Student: A phenylalanine juts from one of the target's helices into the site where our minibinder sits. The target is a eumetazoan receptor protein serine/threonine kinase.

Target sequence: MAPEVLDNALDCRNFAAFKMADMYSFGLVLWEITRRCISDETGLSEEHQVPYFEMLPVDPSFEEVKEVVLTENRRPLVPSRWYKDKPLQTMAKLMTGCWVSHPAARLKALRVQKTLNKLKKAMEFTDKQHKLPRFSAKPRYSV

Starting binder: SKKKMIKELEKMFEKLQKEMEILMEKLEKAKNGSKRERIDTKLENIDVLLDIIEFIMKYQAVNN

Structure prediction before any mutation:
Amino acid sequence: MAPEVLDNALDCRNFAAFKMADMYSFGLVLWEITRRCISDETGLSEEHQVPYFEMLPVDPSFEEVKEVVLTENRRPLVPSRWYKDKPLQTMAKLMTGCWVSHPAARLKALRVQKTLNKLKKAMEFTDKQHKLPRFSAKPRYSV
Amino acid sequence: SKKKMIKELEKMFEKLQKEMEILMEKLEKAKNGSKRERIDTKLENIDVLLDIIEFIMKYQAVNN
């Protein structure tokens, strides 16, 4: 739950405000994805955990969440090992940019997609691609 | 192990795919333009996350 939602400061008349709150949640999911990844240097990954597990009890109250996220302005910990691996480093930068406290300063989905495309080009020297089927109601923005 | 990591990422992919399916059903029923735009934004965000998972699985499969 984004800080401005916890603070009851979300302007429901403003569609851009909803998009900015959604990008905070996007950052949390990206953190969850990245925690499952093995780095090349260690062969280790972190155990699966929910965002904020180190700072909040199991089944935290609204006030406990509000204290950590809004009042203390804390975010999930980003392990230093992620910065030693190019793809993990990129994910760390993206999630950090998605969950900044000032909603208007958060990365937008188009920016995230462009950053991913640049990373793919830098790393795509393999002859294989793995694609899973999915639903799409509308085309994604092109670069 | 790499196989375990790929299985965990596939579980996340499937979870996000199921959320996308739920949102697609809501979009089909929504007639309010504002509600439709909010659902479309969530779908676009999930699509980017699925792209990221696919990229990571490919990268890990090659470089291990």

Tutor: That is the target's Phe26, which lies against the binder's second helix. All structures here, and all verdicts on binding, are computed rather than measured. Mutated residues are always the binder's, and the partners they touch are the target's.

Student: Binder Thr41 rests against Lys19. Would T41S make the complex more or less stable?

Tutor: More stable, the prediction says. Ser41 touches Phe15 instead, and binder Lys42 packs against Asp22. Losing a methyl group may let the helix settle closer. This mutant becomes the current lead.

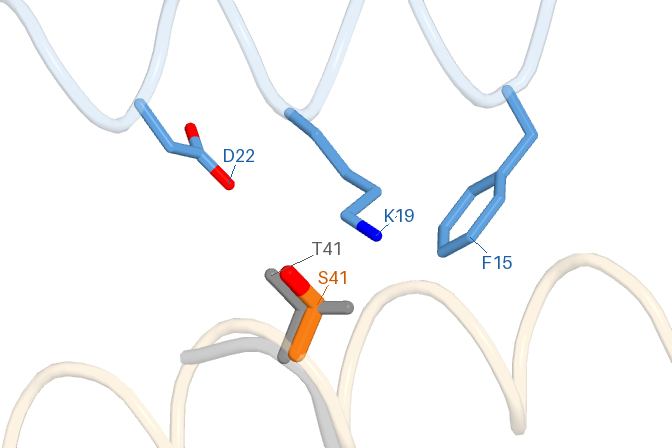
T41S near target Phe15, Lys19 and Asp22, with the old side chain gray, the new one orange and target residues blue. Throughout, dashed lines are the polar contacts of just the one model drawn; only those that persist from model to model count as bonds in the text.

Student: Ser34 has no steady partner, while Lys58 touches Phe125 and hydrogen-bonds to the Gln129 backbone. With S34L/K58E, which way would binding move?

Tutor: Upward, most likely, so both mutations carry forward. Leu34 reaches Phe15, and Glu58 lies against Gln129 and His130, bonding to the latter's backbone. Leucine suits an aromatic neighbor, though either mutation could be responsible.

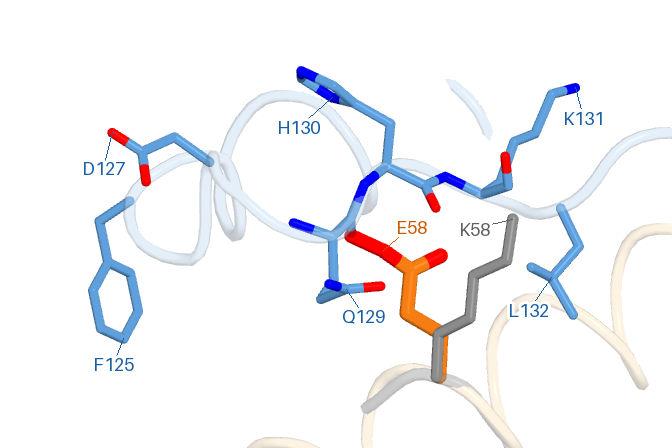
K58E beside the target stretch from Phe125 to Leu132.

Student: Phe55 nestles among Pro87, Met91, Leu116, Leu119, Lys120 and Met123. Does F55Y retain less affinity than the current lead?

Tutor: Yes, it is predicted to retain less. The binder shifts, and Tyr55 keeps only Lys120. This largely nonpolar pocket probably accommodates a hydroxyl poorly.

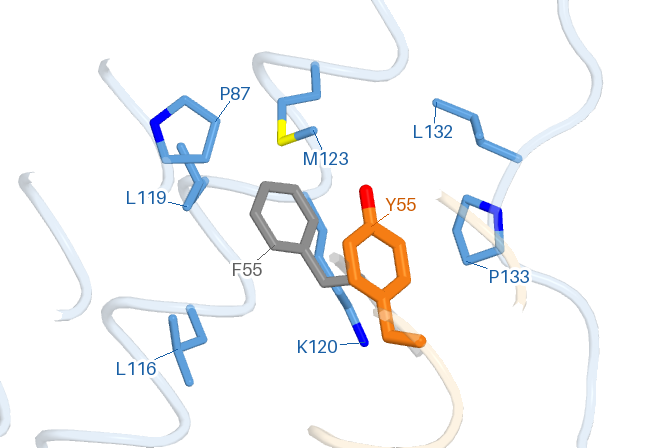
F55Y with target Pro87, Leu116, Leu119, Lys120 and Met123.

Student: Asn45 touches Phe26, and Phe55 fills that pocket. Is N45F/F55W a stronger binder, a weaker one, or no change?

Tutor: A far weaker predicted binder. Phe45 spreads over Lys19, Asp22, Met23 and Phe26, but the binder moves and Trp55 loses Pro87, Met91 and Leu116. Tryptophan may be too bulky, although Phe45 could share the blame.

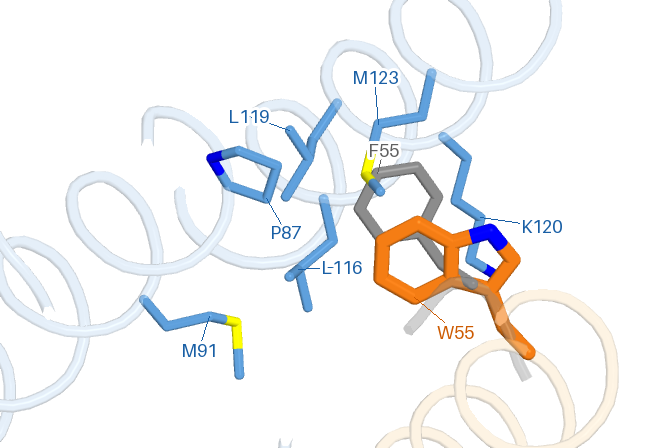
F55W among target Pro87, Met91, Leu116, Leu119, Lys120 and Met123.

Student: Met12 contacts Ile33 and Arg36, Lys42 forms a salt bridge with Asp22, and Phe55 is in its pocket. How does M12L/K42Y/F55E look?

Tutor: Poor: predicted binding deteriorates sharply, and no reliable arrangement emerges from which to read contacts. Burying a carboxylate and surrendering a salt bridge are both plausible costs.

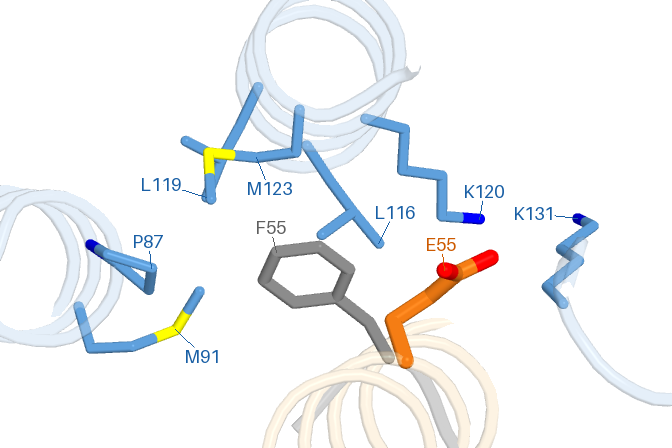
F55E laid onto the earlier design's pose, near target Pro87, Met91, Leu116 and Met123.

Student: Asp51 pairs with Arg134. Tyr59 hydrogen-bonds to Asp85 and touches Pro87 and Met123. Would D51N/Y59F make the complex more or less stable?

Tutor: About equally stable in the model, so the current lead stays. Asn51 hydrogen-bonds to Gln113 and Arg134, while Phe59 keeps Pro87 and Met123. Neither the charge nor the hydroxyl seems essential.

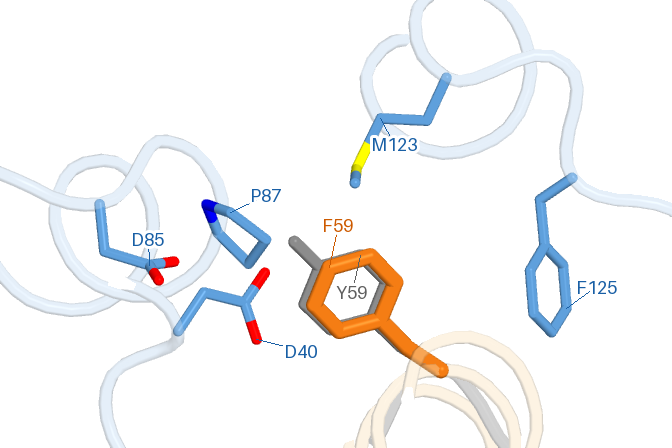
Y59F with target Asp85, Pro87, Met123 and Phe125.

Student: Ile53 leans on Ile33. Where would I53V send binding?

Tutor: Probably nowhere. Valine still reaches Ile33, so the extra carbon seems dispensable. The mutation is not kept.

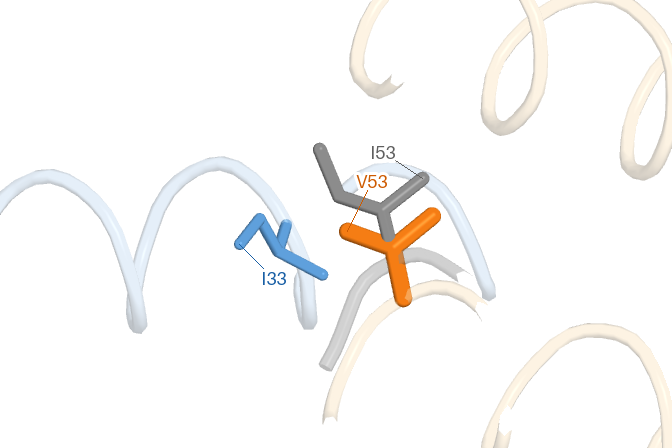
I53V beside target Ile33.

Student: Glu8 touches Arg36; Val48 touches Phe26, Val112 and Gln113; Ile52 touches Leu30, Met91 and Leu116. Does E8D/V48I/I52A retain less affinity?

Tutor: No, it is predicted to hold more, and becomes the current lead. Asp8 forms a salt bridge with Arg36, Ile48 meets Phe26, Ala109 and Gln113, and Ala52 keeps only Leu116. Binder Leu49 now reaches Leu30. Redistributing the bulk may improve the fit, but no mutation can be credited alone.

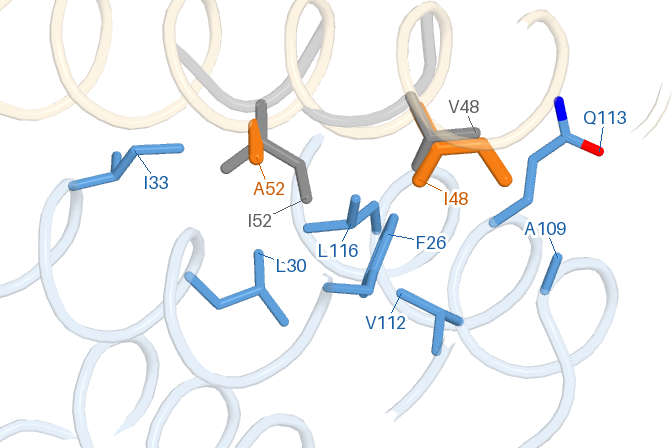
V48I/I52A with target Phe26, Leu30, Ala109, Val112, Gln113 and Leu116.

Student: Leu43 lies against Tyr141. Is L43M stronger, weaker or unchanged?

Tutor: No predicted change, so it is set aside. Met43 only grazes Arg140, suggesting that the Tyr141 contact contributes little.

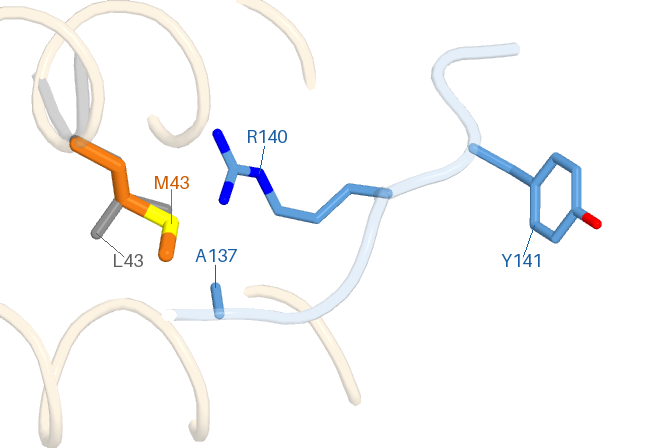
L43M near target Ala137, Arg140 and Tyr141.

Student: Met5 rests on Arg36. How does M5R look?

Tutor: Unremarkable, with predicted binding unchanged, and we keep methionine. Arg5 still lies along Arg36. Binder Arg38 and Glu54 gain salt bridges to Asp22 and Lys120, without evident benefit.

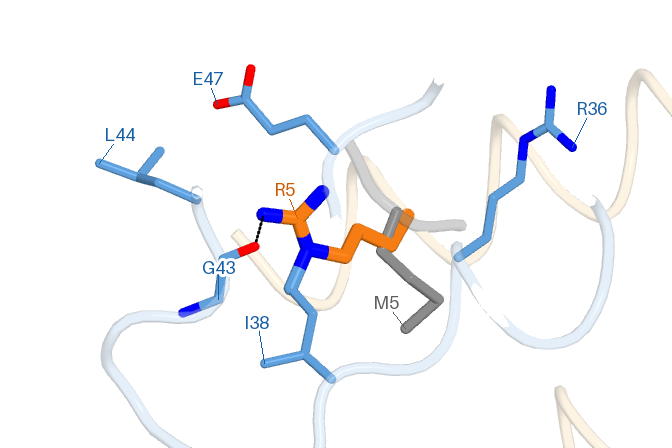
M5R near target Arg36 and Ile38.

Student: Ala52 touches Leu116, and Ile53 touches Ile33. Would A52G/I53V make the complex more or less stable?

Tutor: About equally stable by the calculation, leaving the current lead in place. Gly52 just brushes Ile33 and Leu116, and Val53 keeps Ile33. Position 52 apparently needs little bulk.

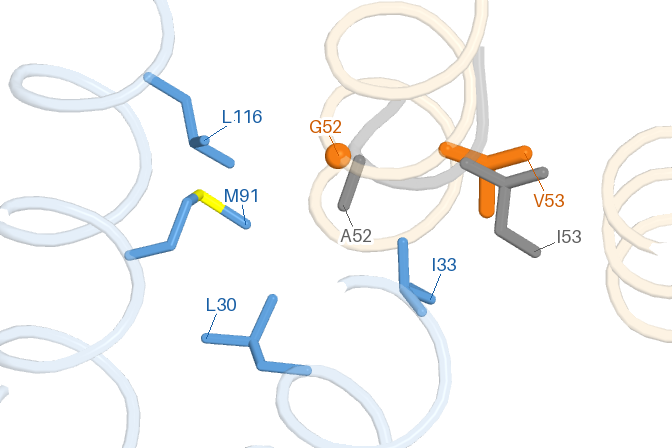
A52G/I53V with target Leu30, Ile33, Met91 and Leu116.

Student: Glu37 touches Phe15, and Asp40 touches Tyr141. Tyr59 contacts Cys37, Pro87 and Met123 and bonds to Asp85. Which way would E37L/D40E/Y59Q move binding?

Tutor: Downward, most likely. Leu37 keeps Phe15, Glu40 has no steady partner, and Gln59 merely skims Met123 and Phe125. Since phenylalanine was tolerated at 59, losing the ring is a reasonable suspect, though not an isolated one.

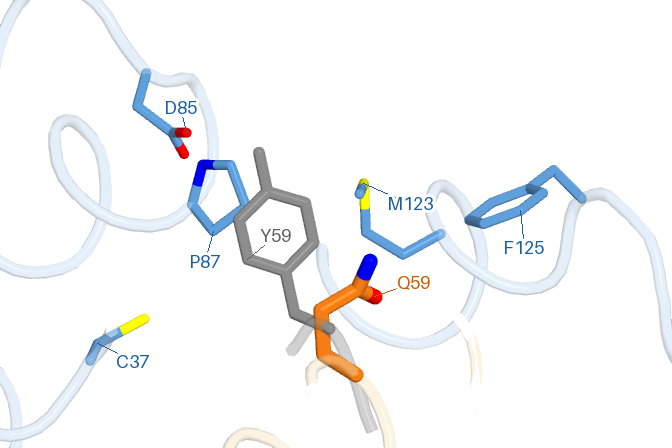
Y59Q with target Cys37, Asp85, Pro87, Met123 and Phe125.

Student: Leu43 sits against Tyr141, which Glu44 hardly reaches. Does L43F/E44Y retain less affinity?

Tutor: No, predicted affinity is about the same, and neither mutation is kept. Phe43 finds no lasting partner, while Tyr44 touches Ala109 and hydrogen-bonds to Gln113. Gains and losses may cancel.

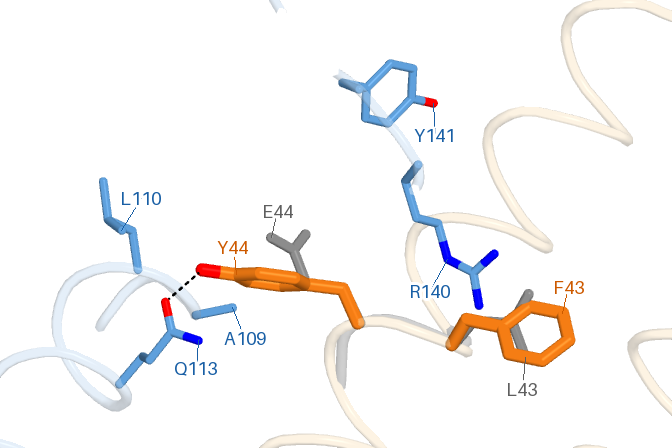
L43F/E44Y near target Ala109, Gln113, Arg140 and Tyr141.

Student: Leu9 contacts Ile33 and Arg36, Leu43 contacts Tyr141, and Leu50 has no steady partner. Is L9V/L43F/L50D stronger, weaker or unchanged?

Tutor: Far weaker in the prediction, with no dependable placement on the target. Phe43 was tolerated in the previous mutant, so suspicion falls on the others. Val9 may fall short of Ile33, or Asp50 may disturb packing between the binder's own helices.

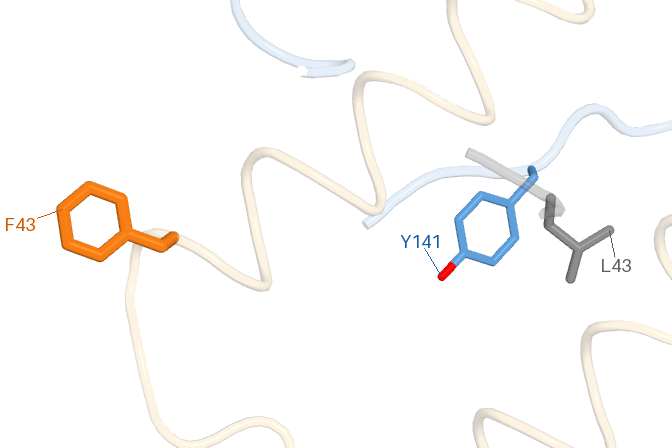
L43F laid onto the earlier design's pose, beside target Tyr141.

Student: Glu10 has no regular target contact. Leu49 covers Phe26, Val29 and Leu30, and Ile56 meets Ile33 and Cys37. How does E10H/L49V/I56V look?

Tutor: Poor, with a large predicted loss. His10 stays unengaged and Val56 keeps both partners, but Val49 loses Leu30. Binder Asp8 also loses Arg36, and Leu9 loses Ile33. Shortening two central side chains may loosen the hydrophobic fit, though the three effects cannot be separated.

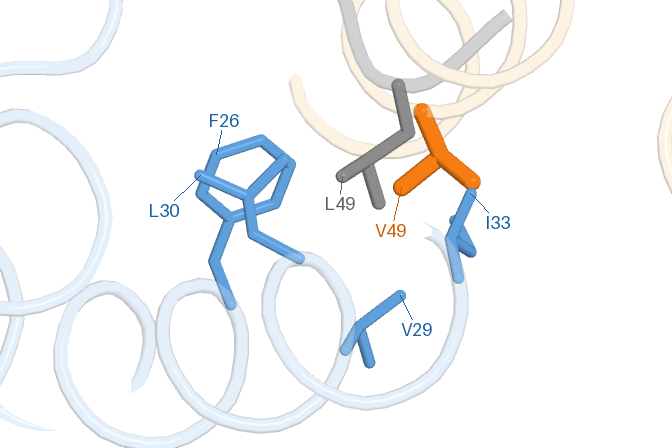
L49V with target Phe26, Val29, Leu30 and Ile33.

Student: Met5 lies on Arg36. Gln60 touches Cys37 and Ile38, bonding to the Ile38 backbone. Would M5S/Q60T make the complex more or less stable?

Tutor: More stable, as modelled, and both mutations are kept. Ser5 hydrogen-bonds to the Arg36 backbone, Thr60 preserves the Ile38 bond, and binder Tyr59 gains Ser39. Short hydroxyl side chains may suit this exposed backbone, with less flexibility to surrender.

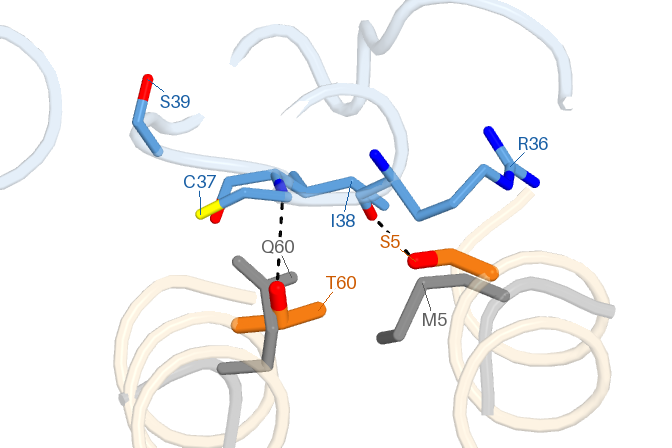
M5S/Q60T with target Arg36, Cys37, Ile38 and Ser39.

Student: Which design comes out best overall?

Tutor: That last mutant, carrying M5S/E8D/S34L/T41S/V48I/I52A/K58E/Q60T. It is predicted to bind far better than the start, with a confidently modelled interface.

Final binder: SKKKSIKDLEKMFEKLQKEMEILMEKLEKAKNGLKRERIDSKLENIDILLDAIEFIMEYTAVNN

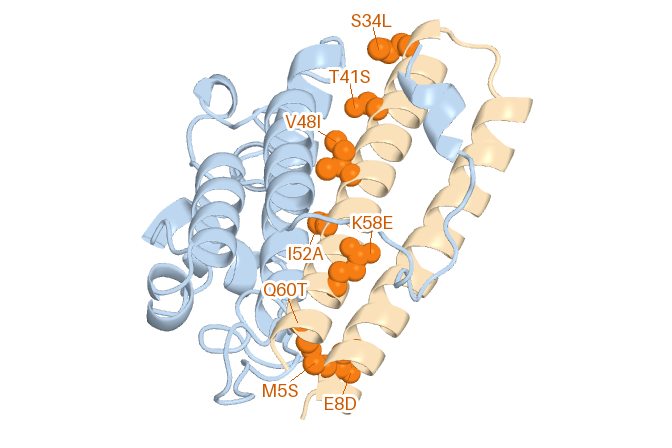
The final complex, with the target pale blue, the binder pale orange and side chains that differ from the start as orange spheres.

Student: So what does this target want from a binder?

Tutor: The predictions favor a hydrophobic face on the second helix. Binder Phe55 occupies the pocket of Pro87, Leu119, Lys120 and Met123, and every mutant replacing it fared worse. Ile48 and Leu49 cover the target's Phe26, Ile56 meets Ile33 and Cys37, and an aromatic ring at 59 lies over Pro87 and Met123. Position 52 can be small, and 53 accepts valine.

Around that core, the favored design places Leu34 and Ser41 by the target's Phe15, Asp8 against Arg36, Lys42 against Asp22, and acidic residues at 47, 51 and 54 against Arg134. Ser5 and Thr60 bond to the target's backbone.

The predictions argue against polar or larger side chains at 55. More tentatively, because these mutations came in groups, avoid removing the ring at 59, shortening Leu9, Leu49 or Ile56, or putting a charge at 50.